Nanobody substitutions at an acylphosphatase surface

An arginine just past a glycine-rich loop is the most distinctive residue at this site on an acylphosphatase from unclassified Candidatus Omnitrophota. The binder was a nanobody (VHH) that lay across that loop and the neighboring helices. Every structure and effect described here was computed, not measured.

Target sequence: MISRIHLFYSGYVQGVGFRFTAERIALSLGLKGWVKNLRDGRVEVVAEGEKGLLEDFMQQIQKSFLGRYIRDVEVAWEEATGEFESFEIGF

Starting nanobody: QVQLQESGGGLVQPGGSLRLSCAASGDISSFLVTGWYRQSPGKQRELVATIDFDGDISHVYSVKGRFTISRENAKNAWYLQMNSLKPEDTGVYYCHAVSWSREESWGQGTQVTVSS

Here is the predicted structure of the unmutated complex.
């Protein structure tokens, strides 16, 4: 059973290794999707996988060194499409 | 085991400039992000600026336009150019790095004092 999360991270989240850390965590959990920097300074993530692993992904980000840079996160659960073959850094 | 050493701190008049350097004992290509923090008396250590391995930079708002961070991989070092210094910039400045394995390293700190 596959779920999807759509995340927007706010704070001093660009230029701190966020995208690369998120990618490594997602890959270690077998999640698929992408992470990218937005022009407004936020970091956007879309990820699909088991719900428990998606929750683990969010927790690992928050508990890492990135946690001190995050001021807010917007979380949306969406219907999974199964469209992703890997987890990639978008540009 | 990587050790970080700050240099370039000191006493300077308001409006002056200082350049801080952080020298690493090892190859800094192993660092995902490098940066500078500062701690004023009676306050918590706060972020000043970061630069990641791709060259993307973050500054806190209070130093934007006055401070410039840079990174020189060939010399295993990164720098903070501080211009238009104000008394509120006074504090201990720490260099900081995070490895690709998410391990953090801190320098010992260098004192910056901005006073007339």
């Amino acid at each position: 059973m596959i779920s999807r999360i759509h995340l927007f991270y706010s704070g001093y989240v660009q230029g701190v290794g966020f995208r690369f850390t998120a990618e490594r965590i997602a890959l270690s959990l077998g999640l698929k999707g992408w992470v990218k920097n937005l022009r407004d300074g936020r970091v956007e993530v879309v990820a699909e996988g088991e719900k428990g692993l998606l929750e683990d992904f969010m927790q690992q980000i928050q508990k890492s060194f990135l946690g001190r840079y995050i001021r807010d996160v917007e979380v949306a659960w969406e219907e999974a499409t199964g469209e992703f073959e890997s987890f990639e850094i978008g540009f | 085991q990587v050790q970080l050493q700050e240099s370039g701190g000191g006493l300077v008049q308001p409006g002056g400039s200082l350049r801080l350097s952080c020298a690493a004992s090892g190859d800094i290509s192993s660092f995902l992000v490098t940066g500078w923090y500062r701690q004023s008396p009676g306050k918590q250590r706060e972020l000043v600026a970061t630069i990641d391995f791709d060259g993307d930079i973050s500054h806190v708002y209070s130093v934007k336009g006055r401070f410039t961070i840079s990174r020189e991989n060939a010399k295993n070092a990164w720098y903070l150019q501080m211009n238009s210094l104000k008394p509120e910039d006074t504090g201990v400045y720490y260099c900081h790095a995070v490895s690709w394995s998410r391990e953090e390293s801190w320098g010992q700190g260098t004192q910056v004092t901005v006073s007339s």

Numbering runs sequentially along each chain, with no antibody scheme applied. All substitutions were in the binder, and each variant was built on and compared with the parent sequence, meaning the best design up to that point.

W100Q replaced a CDR3 tryptophan that lay against target Phe20 and Arg24 and made a backbone hydrogen bond to that arginine. The substitution was predicted to leave binding about unchanged, and it was not kept. Gln100 only grazed Arg24, while binder Leu32 lost its contacts and binder Val33 reached target Phe65. The large ring was apparently dispensable.

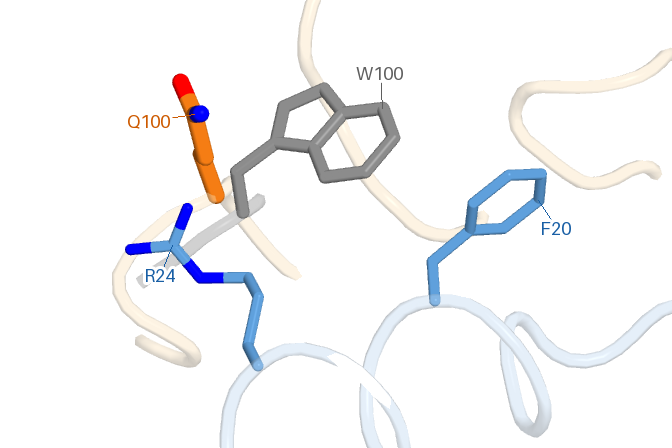
W100Q beside target Phe20 and Arg24, with the old side chain gray, the new one orange and target residues blue. Throughout, dashed lines are the polar contacts of just the one model drawn; the description keeps to bonds found in a majority of the models.

D54M changed a CDR2 aspartate that rested on target Phe20. With methionine swapped in, the nanobody ended up a weaker predicted binder. It could not be placed reliably, so no contacts explain the result, though losing a negative charge near target Arg19 may have mattered.

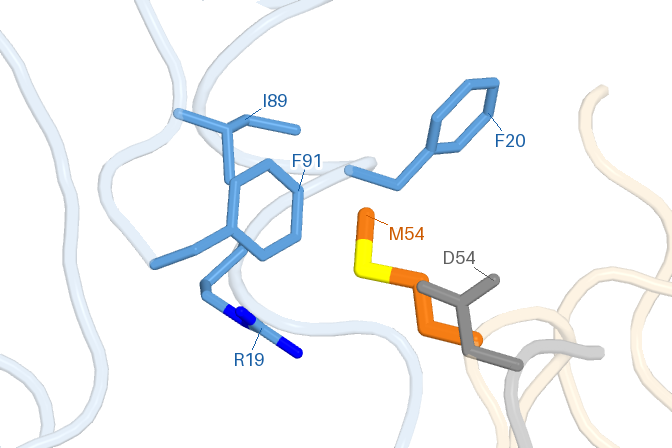
D54M with target Arg19, Phe20, Ile89 and Phe91.

W100Y put a smaller aromatic in place of the tryptophan on target Phe20 and Arg24. Per the model, it probably did not alter affinity, and the parent sequence stayed. Tyr100 still touched Phe20 but not Arg24, and binder Arg102 left target Thr21 and Ile25. A new salt bridge from binder Asp54 to target Arg19 may have offset the losses.

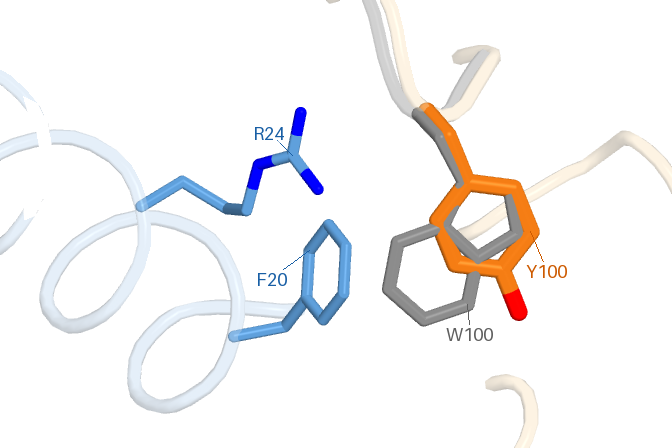
W100Y with target Phe20 and Arg24.

D52S shortened and neutralized a CDR2 residue that sat against Gly15 in the target loop. Versus the parent sequence, this variant was predicted to bind about equally well, and it was set aside. Ser52 hardly reached Gly15, which suggests that the aspartate had contributed little there.

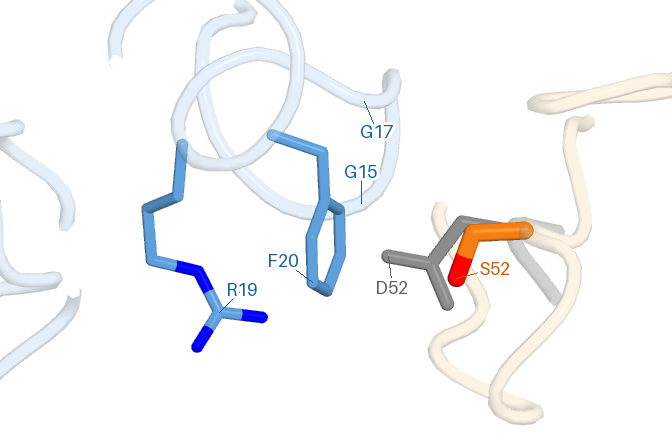
D52S with target Gly15, Gly17, Arg19 and Phe20.

V33I, D54Y and D56L came together. Val33 in CDR1 had touched target Val16, while in CDR2 Asp54 had touched target Phe20 and Asp56 had formed a salt bridge with target Arg19. The combination was predicted to reduce affinity. The nanobody adopted a different pose, with Ile33 on target Leu27 and Ser28 and Tyr54 on target Phe20 and Arg24. Removing both acids may have released CDR2 from Arg19, but no single substitution could be blamed.

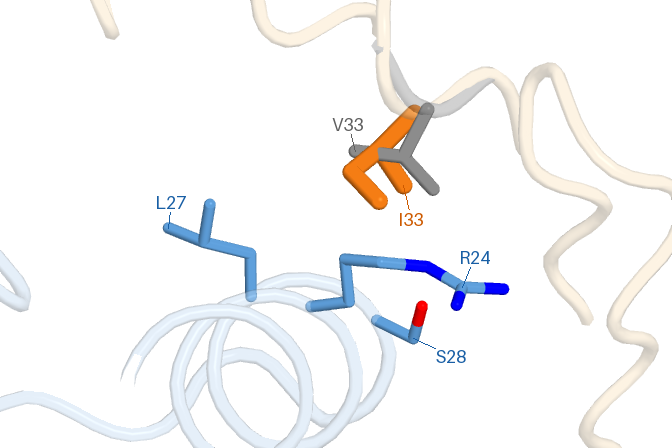
V33I with target Arg24, Leu27 and Ser28, the old binder laid onto the new pose.

W100F exchanged the tryptophan on target Phe20 and Arg24 for a plain phenyl ring. The prediction was tighter binding, and this became the parent sequence. Phe100 kept only Phe20, binder Leu32 gained target Phe65, and binder Tyr37 lost its hydrogen bond to target Arg68. Tyrosine had made similar contacts without a benefit, so the contacts do not explain the gain. Perhaps a ring with no polar group was cheaper to bury.

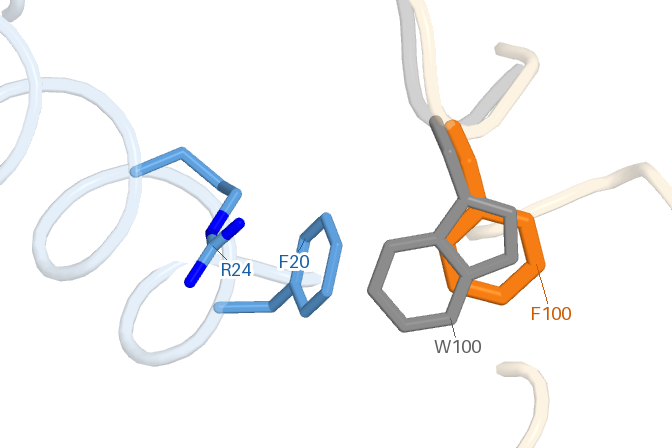
W100F with target Phe20 and Arg24.

L32S, D52N and E104K altered all three CDRs. Leu32 had nestled among target Gly17, Phe20 and Phe65, Asp52 had touched target Gly15, and Glu104 had paired with target Arg68. In the computational screen, the set was predicted to weaken binding greatly, and no dependable pose emerged. Lost hydrophobic packing and a positive charge facing Arg68 were both plausible causes.

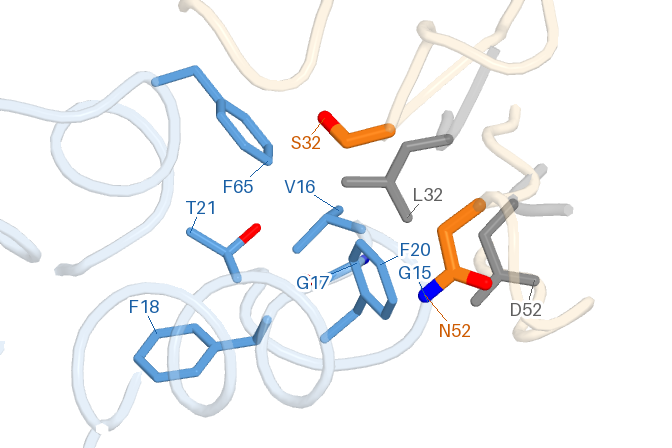
L32S and D52N with nearby target residues, including Gly15, Gly17, Phe20 and Phe65.

I57T changed a CDR2 isoleucine that had no consistent contact with the target. With threonine there, the nanobody came out a stronger predicted binder, and the substitution was carried forward. Thr57 only brushed target Gln14 and Gly15, but binder Tyr61 gained a backbone hydrogen bond to target Tyr12. The benefit may have been indirect, through a small change in how this stretch of the binder met the loop.

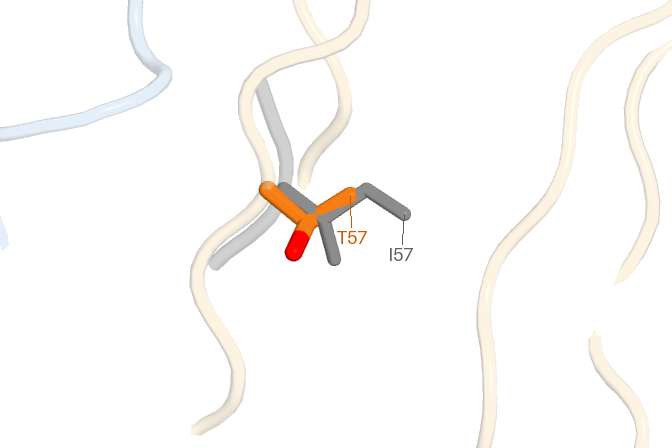
I57T, with no target residue close enough to be drawn.

L32Y enlarged the CDR1 leucine lying against target Gly17, Phe20 and Phe65. According to the model, it probably lowered affinity sharply. The variant had no trustworthy pose. Packing against a glycine brings a side chain close to the backbone, which may have left too little room for a rigid ring.

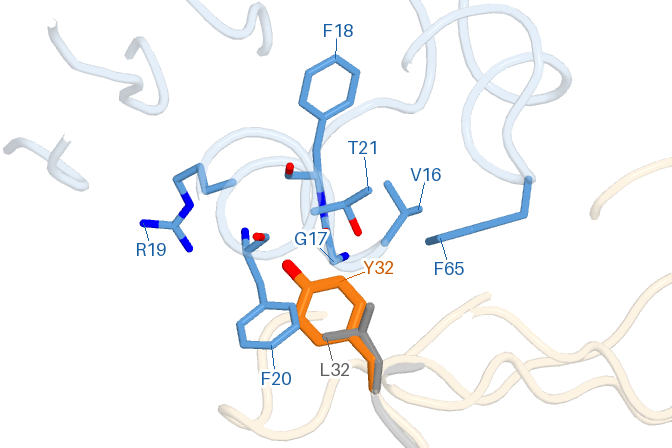
L32Y laid onto the earlier design's pose, with target residues including Gly17, Phe20 and Phe65.

L32F replaced the same leucine, with the same neighbors, by a ring lacking the hydroxyl. Against the parent sequence, it was predicted to be much the weaker binder, again without a reliable pose. The shared result pointed to size or shape as the problem, more than to tyrosine's polarity.

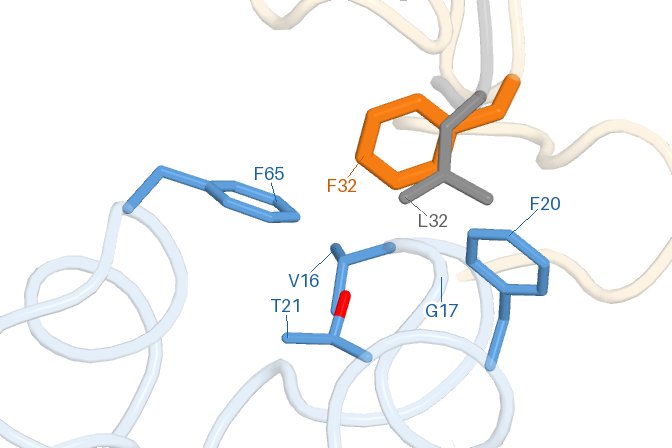
L32F with target Val16, Gly17, Phe20, Thr21 and Phe65.

H96R changed a histidine at the base of CDR3 that lightly touched target Arg68 and Tyr69. It was predicted to reduce affinity severely, and the binding geometry was uncertain. A long, positive side chain beside Arg68 could have brought both crowding and repulsion, however little the histidine had appeared to do.

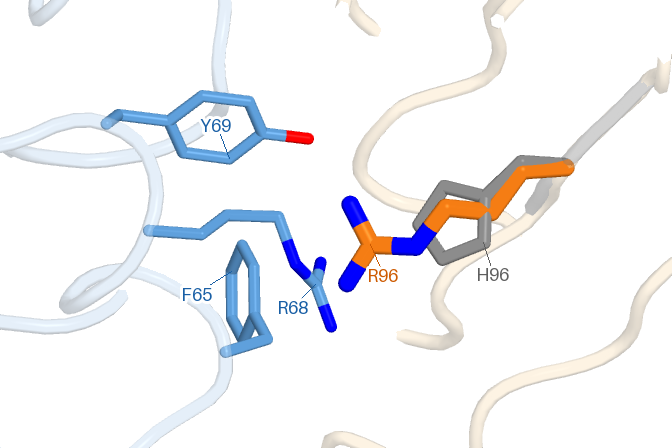
H96R laid onto the earlier design's pose, with target Phe65, Arg68 and Tyr69.

T50I replaced a CDR2 threonine that hydrogen bonded to the backbone of target Gly15 and leaned on target Val16 and Tyr69. Modelled binding was far looser. Ile50 kept the nonpolar contacts but lost the hydrogen bond. The hydroxyl was probably the important part, since covering a backbone polar group without giving it a partner is costly.

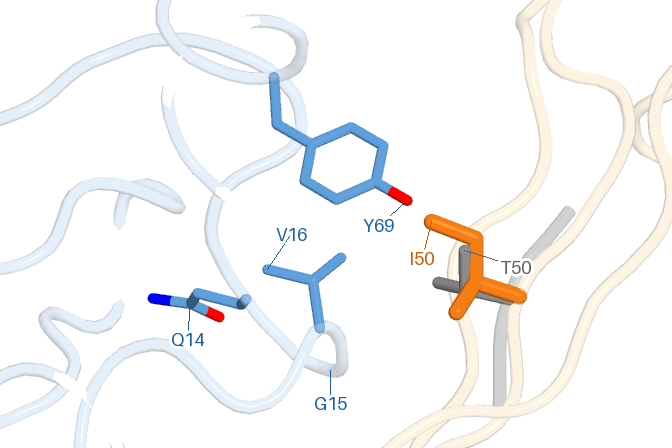
T50I with target Gln14, Gly15, Val16 and Tyr69.

V33W put tryptophan where a small CDR1 valine had met target Val16. In the screen, it was predicted to weaken binding by a wide margin. No convincing pose was found, and the likeliest inference was that the indole did not fit against the loop.

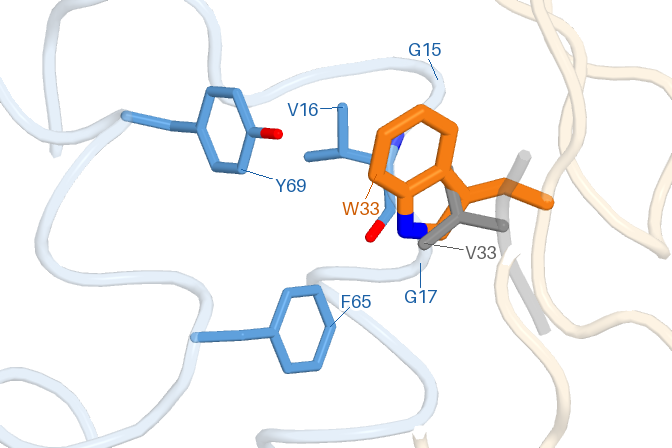
V33W with target Gly15, Val16, Gly17, Phe65 and Tyr69.

S30R, T57I and R102G were combined. Ser30 in CDR1 had no regular partner, Thr57 had skimmed target Gln14 and Gly15, and Arg102 in CDR3 had rested on target Phe65. With these swapped in, predicted binding ended up weaker. Arg30 and Ile57 made no lasting contact, Gly102 scarcely reached Phe65, and the bond from binder Tyr61 to target Tyr12 disappeared. That loss fitted the proposed role of Thr57, although the other substitutions could have contributed.

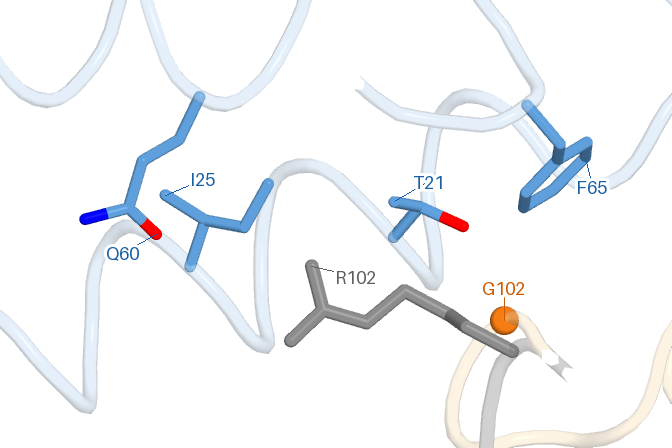
R102G with target Thr21, Ile25, Gln60 and Phe65.

D56S removed the CDR2 carboxylate that paired with target Arg19. Per the model, affinity probably fell a long way. Ser56 made only glancing contact with target Gly15 and Arg19. Binder Asp54 took up a salt bridge to Arg19 without rescuing the variant, which suggests that the placement of the charge mattered as well as its presence.

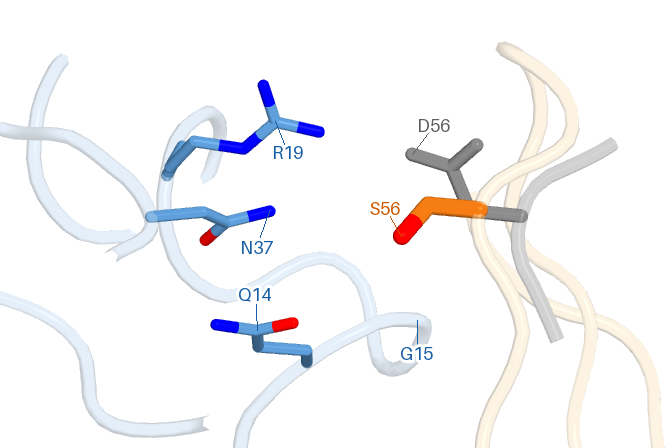
D56S with target Gln14, Gly15, Arg19 and Asn37.

D56F, S58Q and E104V were made together. Asp56 had paired with target Arg19, Ser58 in CDR2 had grazed target Tyr12 and Gln14, and Glu104 had touched target Phe65 while pairing with Arg68. Versus the parent sequence, this was a far weaker predicted binder, with no reliable pose. Removing the acids facing both arginines was a likely cause, and the effect of Gln58 could not be separated out.

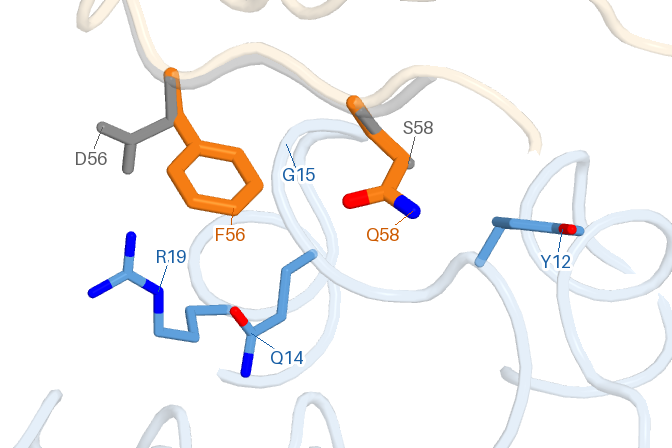
D56F and S58Q laid onto the earlier design's pose, with target Tyr12, Gln14, Gly15 and Arg19.

D52E, S58L and R102L changed the aspartate on target Gly15, the serine near target Tyr12 and Gln14, and the arginine on target Phe65. Together they were predicted to enhance affinity, and all three entered the parent sequence. Glu52 hydrogen bonded to the backbone of target Val16 and Gly17 and formed a salt bridge with Arg19. Leu58 covered target Tyr12 and Val16, and Leu102 lay on target Thr21 and Arg24. Binder Tyr37 and His96 gained hydrogen bonds to target Arg68, while binder Phe100 left target Phe20.

Backbone NH groups beside an arginine make a natural site for an anion, and glutamate's extra methylene may have let it reach where aspartate had not. The leucines also added nonpolar packing, so the credit belonged to the set.

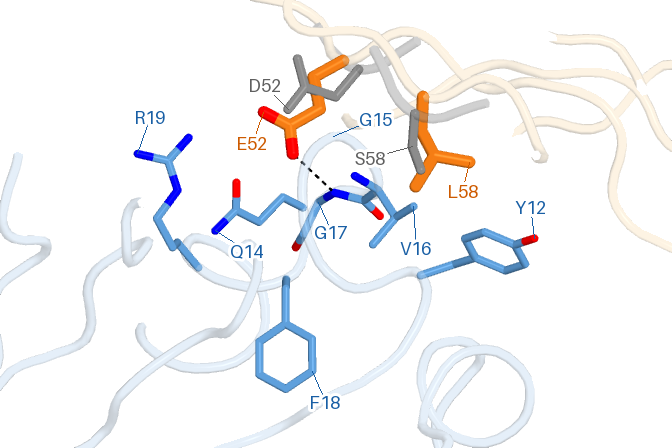
D52E and S58L with target residues including Tyr12, Gly15, Val16, Gly17 and Arg19.

E104D shortened the CDR3 glutamate that lay on target Phe65 and paired with target Arg68. Computed binding was much looser. Asp104 retained the salt bridge but lost Phe65, and contacts gained by binder Glu52 and Phe100 did not compensate. The position seemed to need glutamate's length as well as its charge.

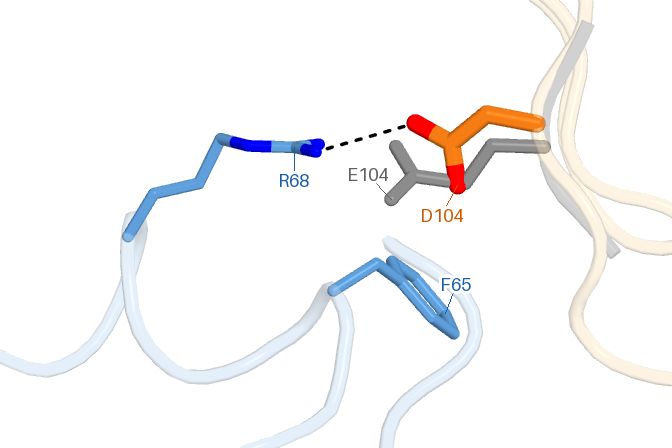
E104D with target Phe65 and Arg68.

F31L, L58N and S99D were introduced together. Phe31 in CDR1 and Ser99 in CDR3 had no persistent target contacts, whereas Leu58 had covered target Tyr12 and Val16. The set was predicted to weaken binding. Asn58 traded that packing for contact with target Gly15 and a hydrogen bond to the backbone of target Gln14, while Leu31 and Asp99 found no steady partners. Lost hydrophobic contact was the simplest explanation, though effects on the binder's loop shapes remained possible.

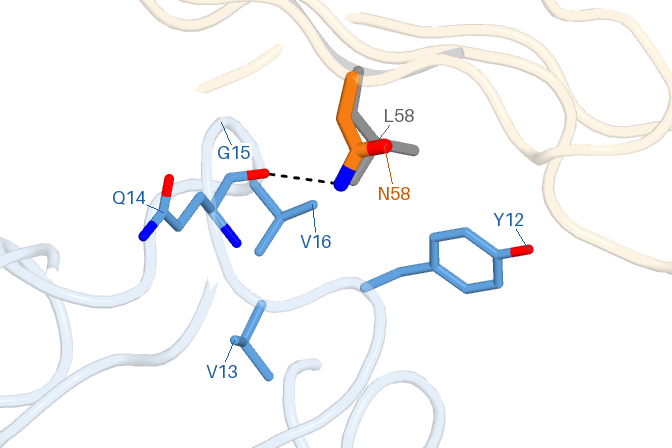
L58N with target Tyr12, Val13, Gln14, Gly15 and Val16.

The best design overall carried D52E, I57T, S58L, W100F and R102L. It was predicted to bind far better than the starting nanobody, and its interface was modelled with confidence.

Final sequence: QVQLQESGGGLVQPGGSLRLSCAASGDISSFLVTGWYRQSPGKQRELVATIEFDGDTLHVYSVKGRFTISRENAKNAWYLQMNSLKPEDTGVYYCHAVSFSLEESWGQGTQVTVSS

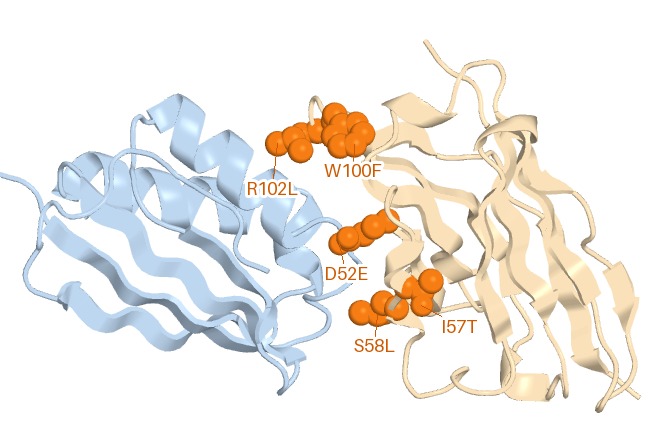
The whole final complex, with the target pale blue, the binder pale orange and side chains that differ from the start as orange spheres.

The predictions favored a binder that met the target's loop and Arg19 with well-placed polar groups: a hydroxyl at Thr50, a carboxylate at Asp56 and, as part of a combined change, the longer acid Glu52. Threonine was preferred to isoleucine at binder position 57. At target Arg68 and Phe65, they favored the full reach of binder Glu104, with binder Tyr37 and His96 also hydrogen bonding to the arginine.

Around these polar contacts, the preferred binder used moderately sized hydrophobic side chains. Its Leu32 lay on target Gly17 and Phe20, its Val33 on target Val16 and Phe65, and its Leu47, Leu58 and Val60 around target Tyr12. Binder position 100 was tolerant, with phenylalanine the best of those tried. The changes to avoid, by these predictions, were aromatic bulk at binder positions 32 and 33, arginine at 96, loss of the hydroxyl at 50, removal of the acid at 54 or 56, and shortening of the acid at 104.